The target is the Activator of Hsp90 ATPase homologue 1/2-like C-terminal domain-containing protein from Bacteroidota.

Target sequence: MKAQVVIQIVYPQPVEQVWKAITDKEAMKIWYFDIPDFQAETGRSFDFYEPGGKNEYHHFALVQQVIPYKKLKHSWANPSHSKGISVLTWELEQLDAGTQVTLTHEGLENLADGGDAFLPENYEKGWNEILHKSLKSYLNNI

Starting minibinder sequence: SYEEMKRYYIAYIEEKLKNPDLSEFERKALQNILEDLKNGKITARKAIILLRHVKVWGEEEREEEAARQ

Every structure and outcome described here comes from computational prediction, and none has been measured.

## Step 1: position 25

Isoleucine in place of Phe25, on the binder's second helix, scores above the starting sequence and becomes the working design. The phenyl ring lies against the target's Thr42, Leu62, Val63 and Gln64, whereas isoleucine only grazes Thr42, and the binder's Lys28 loses its own contact with that threonine. The gain may come from the third helix settling differently, since its Lys46, Ile49 and Trp57 make new contacts with the target's Asp47, Pro79 and Leu62, respectively.

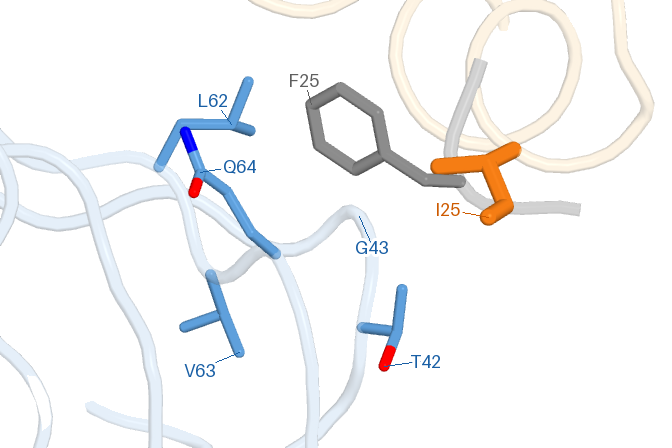
Isoleucine (orange) in place of Phe25 (gray), with target residues in blue, including Thr42, Leu62, Val63 and Gln64. Each close-up shows one of several predicted models, with close polar atoms joined by dashes; the text counts only contacts that most of the models share.

## Step 2: position 53

Phenylalanine in place of His53, on the third helix, is predicted to be very harmful. Histidine nestles among the target's Phe60, Leu62 and Ile85 and hydrogen-bonds to its Ser75. Phenylalanine keeps those hydrophobic neighbours and also reaches Ala61 and Ala77, but has no polar atom to offer the serine. The binder's Lys46 and Ile49 lose contacts too, suggesting that the larger ring unsettles the helix.

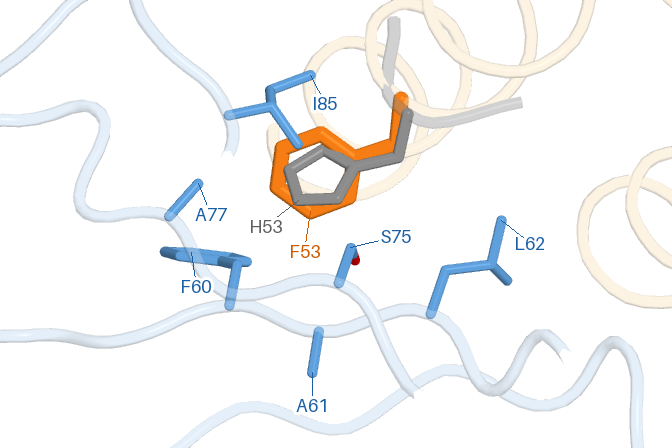
Phenylalanine in place of His53, near the target's Phe60, Leu62, Ser75 and Ile85.

## Step 3: position 53

With glutamate in place of His53, the binder scores far below the working design. It can no longer be placed reliably on the target, so there are no new contacts to read. Glutamate can accept hydrogen bonds, but burying its charge among the target's Phe60, Leu62 and Ile85 would probably be costly.

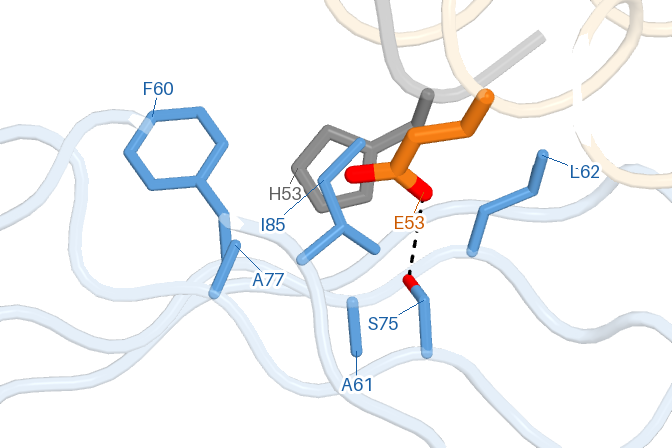
Glutamate in place of His53, with the target's Phe60, Leu62, Ser75 and Ile85.

## Step 4: position 53

Serine in place of His53 also scores far below the working design. This short side chain only brushes the target's Phe60, Ala77 and Ile85 and makes no bond to Ser75, while the neighbouring binder residue Arg52 lets go of the target's Lys83 and Ile85. The site seems to need both the flat bulk of histidine and its hydrogen bond.

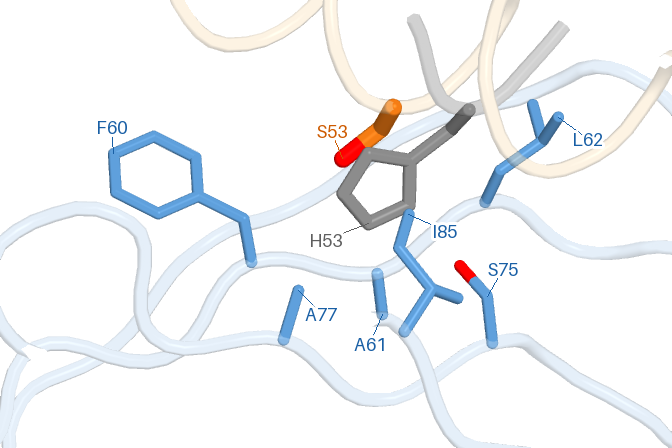
Serine in place of His53, with the target's Phe60, Ser75, Ala77 and Ile85.

## Step 5: position 29

Valine in place of Ala29, on the second helix, is predicted to be harmful. Alanine rests on the target's Leu62, and valine touches both that leucine and Gly43. One turn along, however, the binder's Asn32 loses its hydrogen bond and close contact with the target's Arg44. The extra bulk probably props the helix away from that strand.

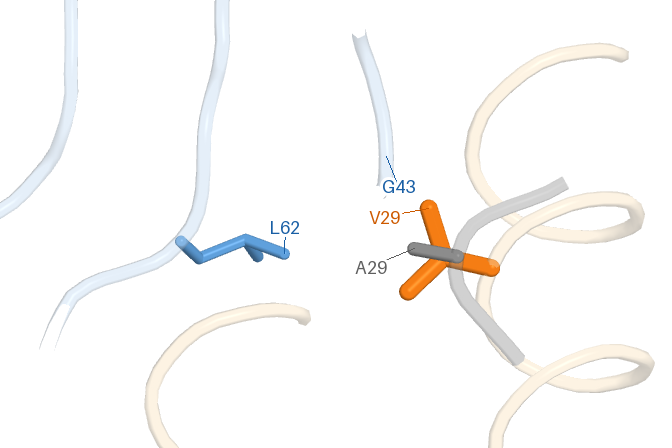
Valine in place of Ala29, beside the target's Gly43 and Leu62.

## Step 6: position 36

Glutamate in place of Asp36, further along the second helix, scores below the working design. Either acid forms a salt bridge with the target's Arg44, but with glutamate the binder's Asn32 stops hydrogen-bonding to that arginine. The shorter aspartate may hold the arginine where both binder residues can reach it.

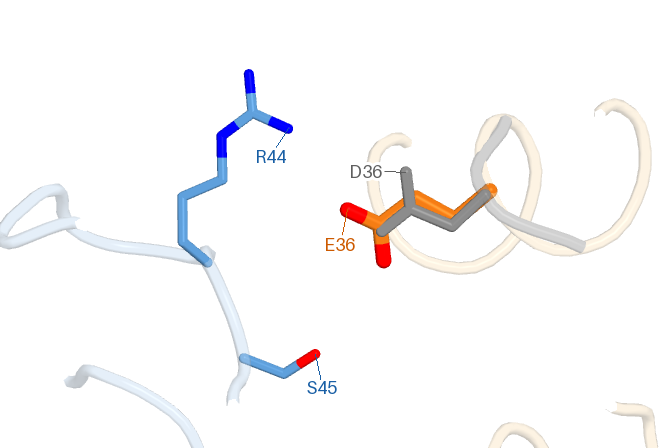
Glutamate in place of Asp36, near the target's Arg44 and Ser45.

## Step 7: position 52

Leucine in place of Arg52, on the third helix, is predicted to be harmless, though no improvement, so arginine stays. Arginine leans on the target's Ile85 and hydrogen-bonds to the backbone of Lys83, both in a loop. Leucine keeps the Ile85 contact and gives up the bond, which appears to contribute little.

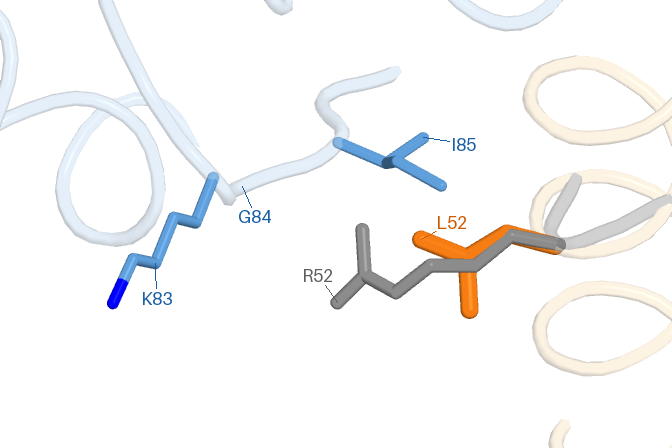
Leucine in place of Arg52, by the target's Lys83, Gly84 and Ile85.

## Step 8: position 46

The variant with leucine in place of Lys46, early in the third helix, scores far below the working design. Lysine lies against the target's Phe60 and Asp47 and forms a salt bridge with the aspartate. Leucine retains only Phe60. A purely hydrocarbon side chain presumably makes a poor neighbour for the carboxylate, which is left without its polar partner.

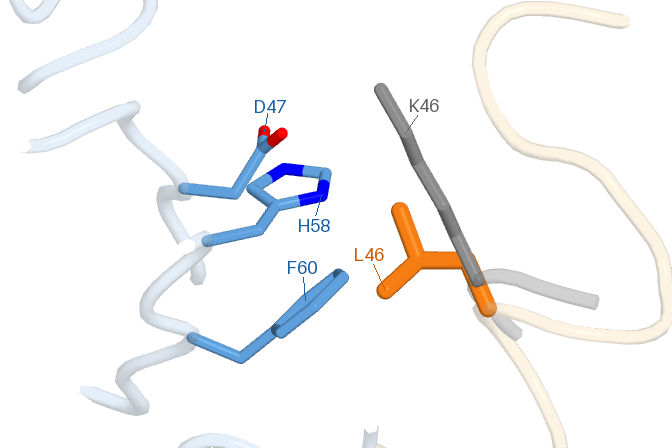
Leucine in place of Lys46, with the target's Asp47, His58 and Phe60.

## Step 9: position 29

Histidine in place of Ala29 is predicted to be harmful. The ring gives up alanine's contact with the target's Leu62 and only skims Gly43. As with valine, the binder's Asn32 parts from the target's Arg44, and here Lys46 also fits less closely against the target's Asp47. A new salt bridge from the binder's Glu64 to the target's Lys73 does not compensate. There seems to be little room here beyond a methyl group.

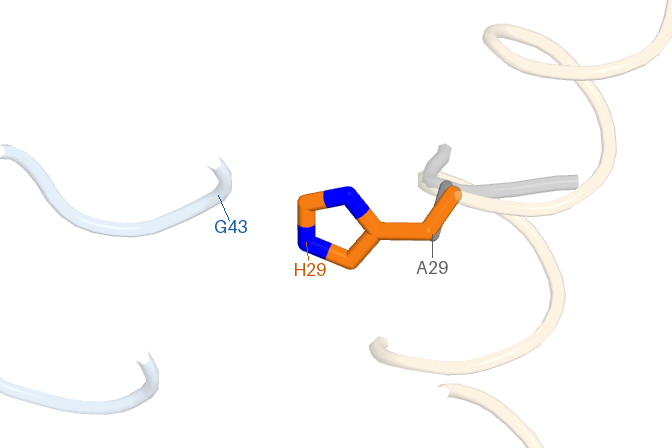
Histidine in place of Ala29 near the target's Gly43, with the old binder laid onto the new pose.

## Step 10: position 46

Histidine in place of Lys46 scores level with the working design and is not carried forward. The salt bridge disappears, but histidine, unlike leucine, stays against both Asp47 and Phe60 of the target. That suggests a polar side chain in touch with the aspartate is enough, even without a full ion pair.

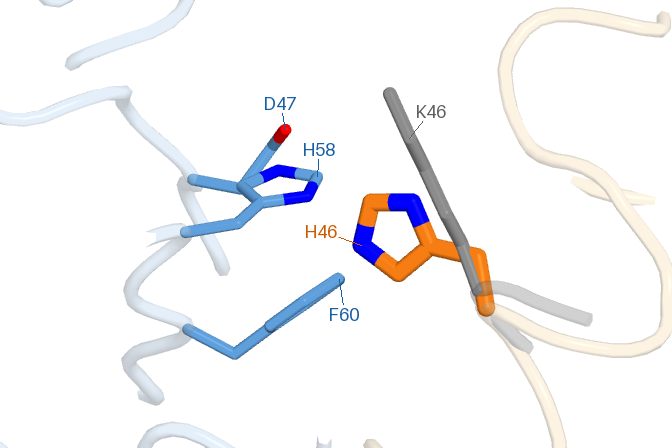
Histidine in place of Lys46, with the target's Asp47, His58 and Phe60.

## Step 11: position 49

Asparagine in place of Ile49, on the third helix, is predicted to be severely harmful. Isoleucine sits against the target's Phe60 and Pro79, and with asparagine the prediction finds no dependable arrangement of the complex. A polar amide is plausibly a poor match for those two hydrophobic rings.

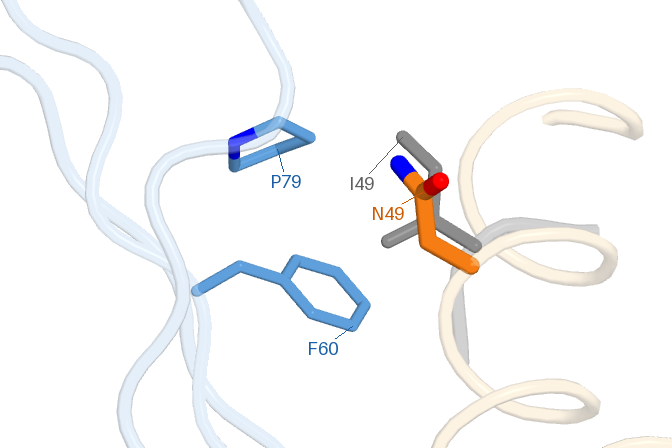
Asparagine in place of Ile49, with the target's Phe60 and Pro79.

## Step 12: position 49

Tyrosine in place of Ile49 likewise scores far below the working design. The binder's position is again too uncertain for its contacts to be interpreted. Tyrosine has ample hydrophobic surface, so the likelier trouble is that its long, rigid side chain does not fit beside the target's Phe60.

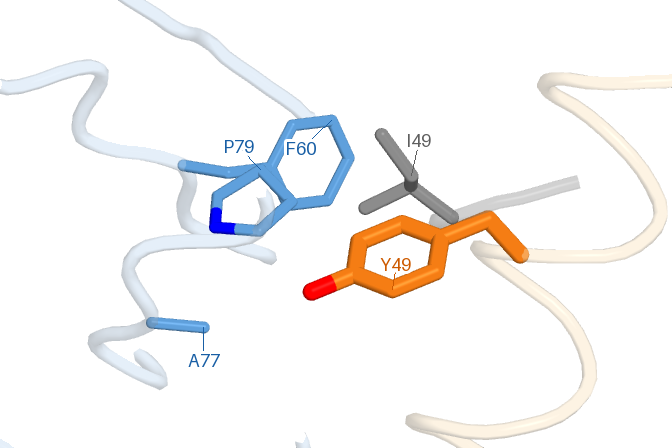
Tyrosine in place of Ile49, with the target's Phe60, Ala77 and Pro79.

## Step 13: position 52

With asparagine in place of Arg52, the design scores about the same, and arginine is again retained. Asparagine loses the bond to the target's Lys83 backbone and keeps only a glancing contact with Ile85. Since leucine is tolerated too, this position seems to carry little of the interface.

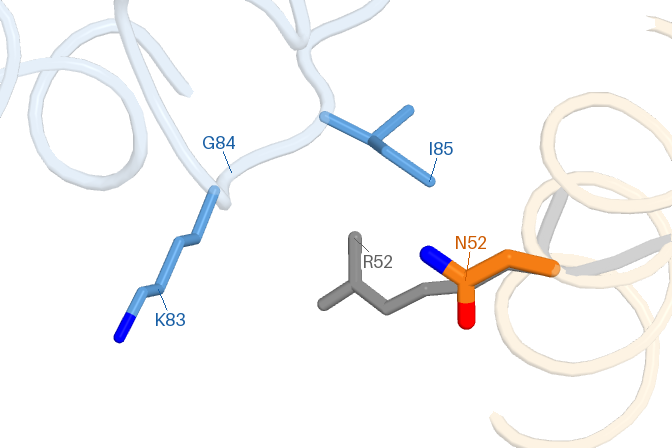
Asparagine in place of Arg52, by the target's Lys83, Gly84 and Ile85.

## Step 14: position 57

Leucine in place of Trp57, on the third helix, is predicted to be helpful, and the mutation joins Ile25 in the working design. Tryptophan spans the target's Thr42, Leu62 and Gln64. Leucine keeps the latter two and trades Thr42 for Ser75. Meanwhile, on the second helix, Ile25 reaches the target's Gln64 and Lys28 regains Thr42. Removing the bulky indole probably lets both helices sit closer to the target.

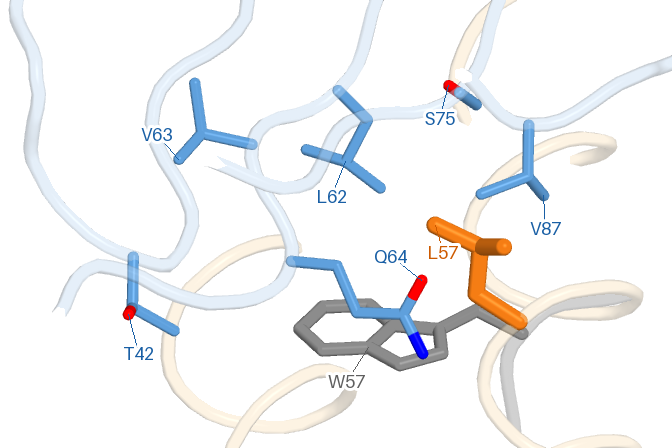
Leucine in place of Trp57, among the target's Thr42, Leu62, Gln64 and Ser75.

## Step 15: position 54

Leucine in place of Val54, also on the third helix, scores below the new working design. Valine is only just in reach of the target's Leu62, while leucine meets it fully, and the binder's Leu50, His53 and Leu57 gain contacts as well. Against that, the binder's Asn32 loses its hydrogen bond to the target's Arg44, Ile49 leaves Pro79 and Leu50 leaves Ser45. The larger side chain may shift the binder, tightening one region at the expense of another.

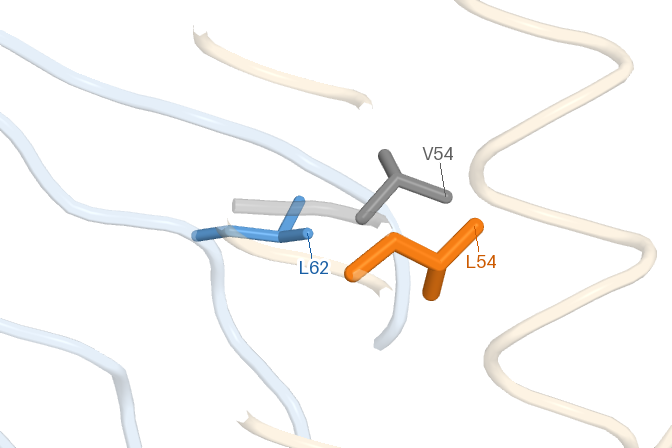
Leucine in place of Val54, beside the target's Leu62.

## Step 16: position 53

Phenylalanine in place of His53, now alongside Leu57, is again predicted to be very harmful. The ring touches the target's Phe60, Ala77 and Ile85, but loses Leu62 and the hydrogen bond to Ser75. The binder's Leu57 also comes away from those last two residues, and Lys28 from the target's Thr42. The preference for histidine thus holds with either residue at position 57.

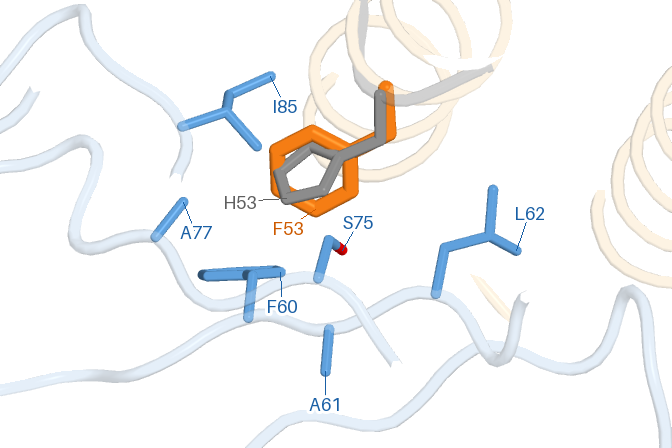
Phenylalanine in place of His53, with the target's Phe60, Leu62, Ser75, Ala77 and Ile85.

## Step 17: position 64

Proline in place of the binder's Glu64 is predicted to be harmless but brings no gain, so glutamate remains. Glutamate has only a marginal contact with the target's Lys73, and proline has no persistent contact at all. Proline usually disrupts a helix, but this one sits near the end of the chain, where a disturbance probably matters little.

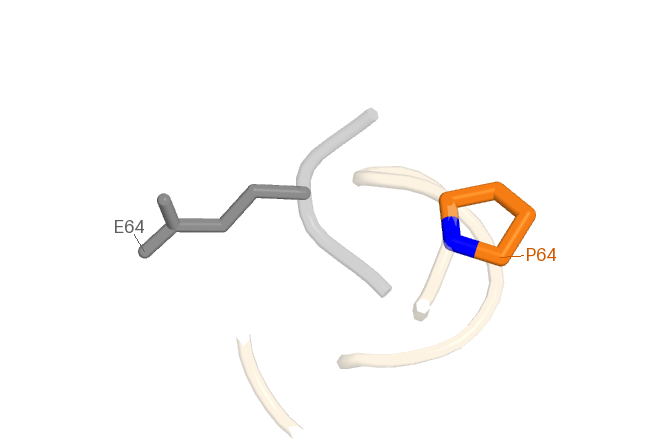
Proline in place of Glu64, with the old binder laid onto the new pose and no target residue close enough to draw.

## Step 18: position 49

Threonine in place of Ile49 scores on a par with the working design, which keeps isoleucine. Threonine holds on to the target's Phe60 but not Pro79. Elsewhere the binder's Leu50 meets Phe60, and its Glu60 and Glu64 form salt bridges with the target's Lys73, which may offset the loss. Unlike asparagine and tyrosine, threonine shares isoleucine's branching at the beta carbon, so compact shape may matter more here than strict hydrophobicity.

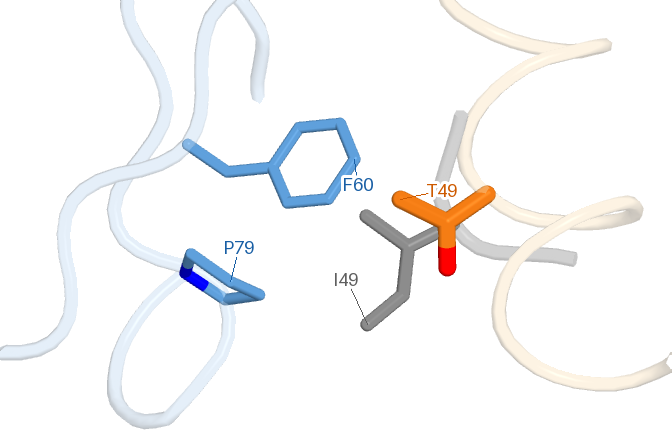
Threonine in place of Ile49, with the target's Phe60 and Pro79.

## Step 19: position 25

Phenylalanine in place of Ile25, reversing the first mutation, scores above the working design and is kept. Isoleucine touches the target's Thr42 and Gln64, and the ring adds Leu62 and Val63. The binder's Ile49 slips off the target's Pro79, but Leu50 gains Phe60, the backbone of Leu57 hydrogen-bonds to Gln64, and the binder's Glu60 pairs with Lys73.

The only difference in sequence from the comparison in step 1 is leucine at position 57. Positions 25 and 57 face the same patch of the target, so phenylalanine and tryptophan probably crowd each other, while phenylalanine and leucine fit together.

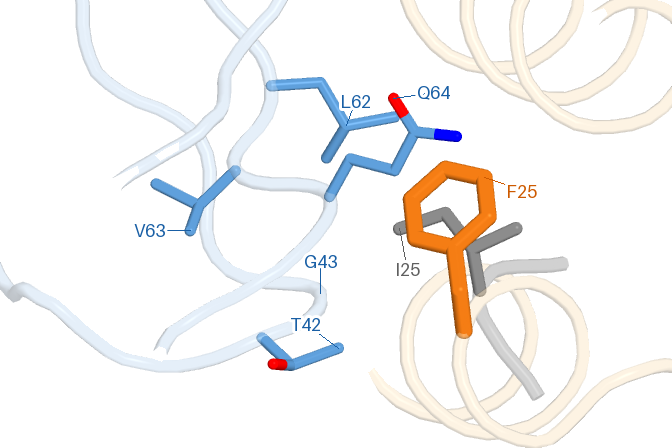
Phenylalanine in place of Ile25, with the target's Thr42, Leu62, Val63 and Gln64.

## The final design

The best design comes from step 19 and scores far above the start, with a confidently predicted interface. Its only net mutation is leucine in place of Trp57.

Final sequence: SYEEMKRYYIAYIEEKLKNPDLSEFERKALQNILEDLKNGKITARKAIILLRHVKVLGEEEREEEAARQ

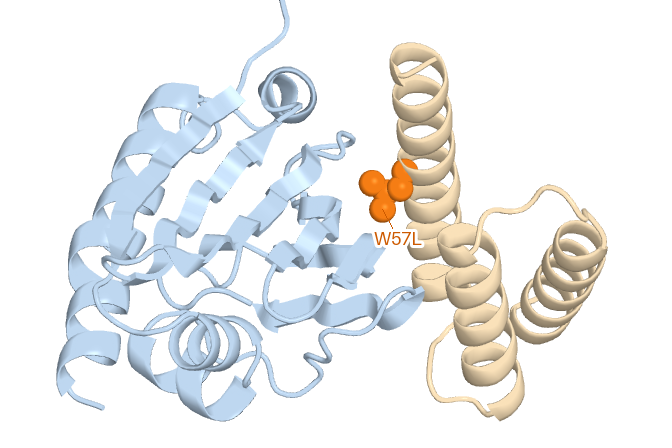
The whole final complex, with the target in pale blue, the binder in pale orange and the changed side chain, Leu57, as orange spheres.

## What the target wants

The predictions favor two helices laid across the target's strands, covering Phe60 and Leu62. Binder position 53 is the most demanding one tested. It calls for histidine, which fills a hydrophobic site while hydrogen-bonding to the target's Ser75, and phenylalanine, glutamate and serine are all strongly disfavored. Around the target's Phe60, position 49 prefers a compact, beta-branched residue such as isoleucine or threonine over asparagine or tyrosine. Position 46 needs a polar partner for the target's Asp47, with lysine or histidine serving and leucine best avoided.

Near the target's Leu62 and Gln64, the favored pairing is phenylalanine at binder position 25 with leucine at 57, and large aromatics at both should be avoided. Alanine at 29 and valine at 54 are best left small, and aspartate is preferred to glutamate at 36. Every enlargement tried at those three positions scores lower and breaks the hydrogen bond from the binder's Asn32 to the target's Arg44, so that bond looks worth protecting. Binder positions 52 and 64 tolerate the replacements tried. Throughout, the predictions favor side chains that fit together on this surface, and added contact at one residue often comes at a cost to its neighbours.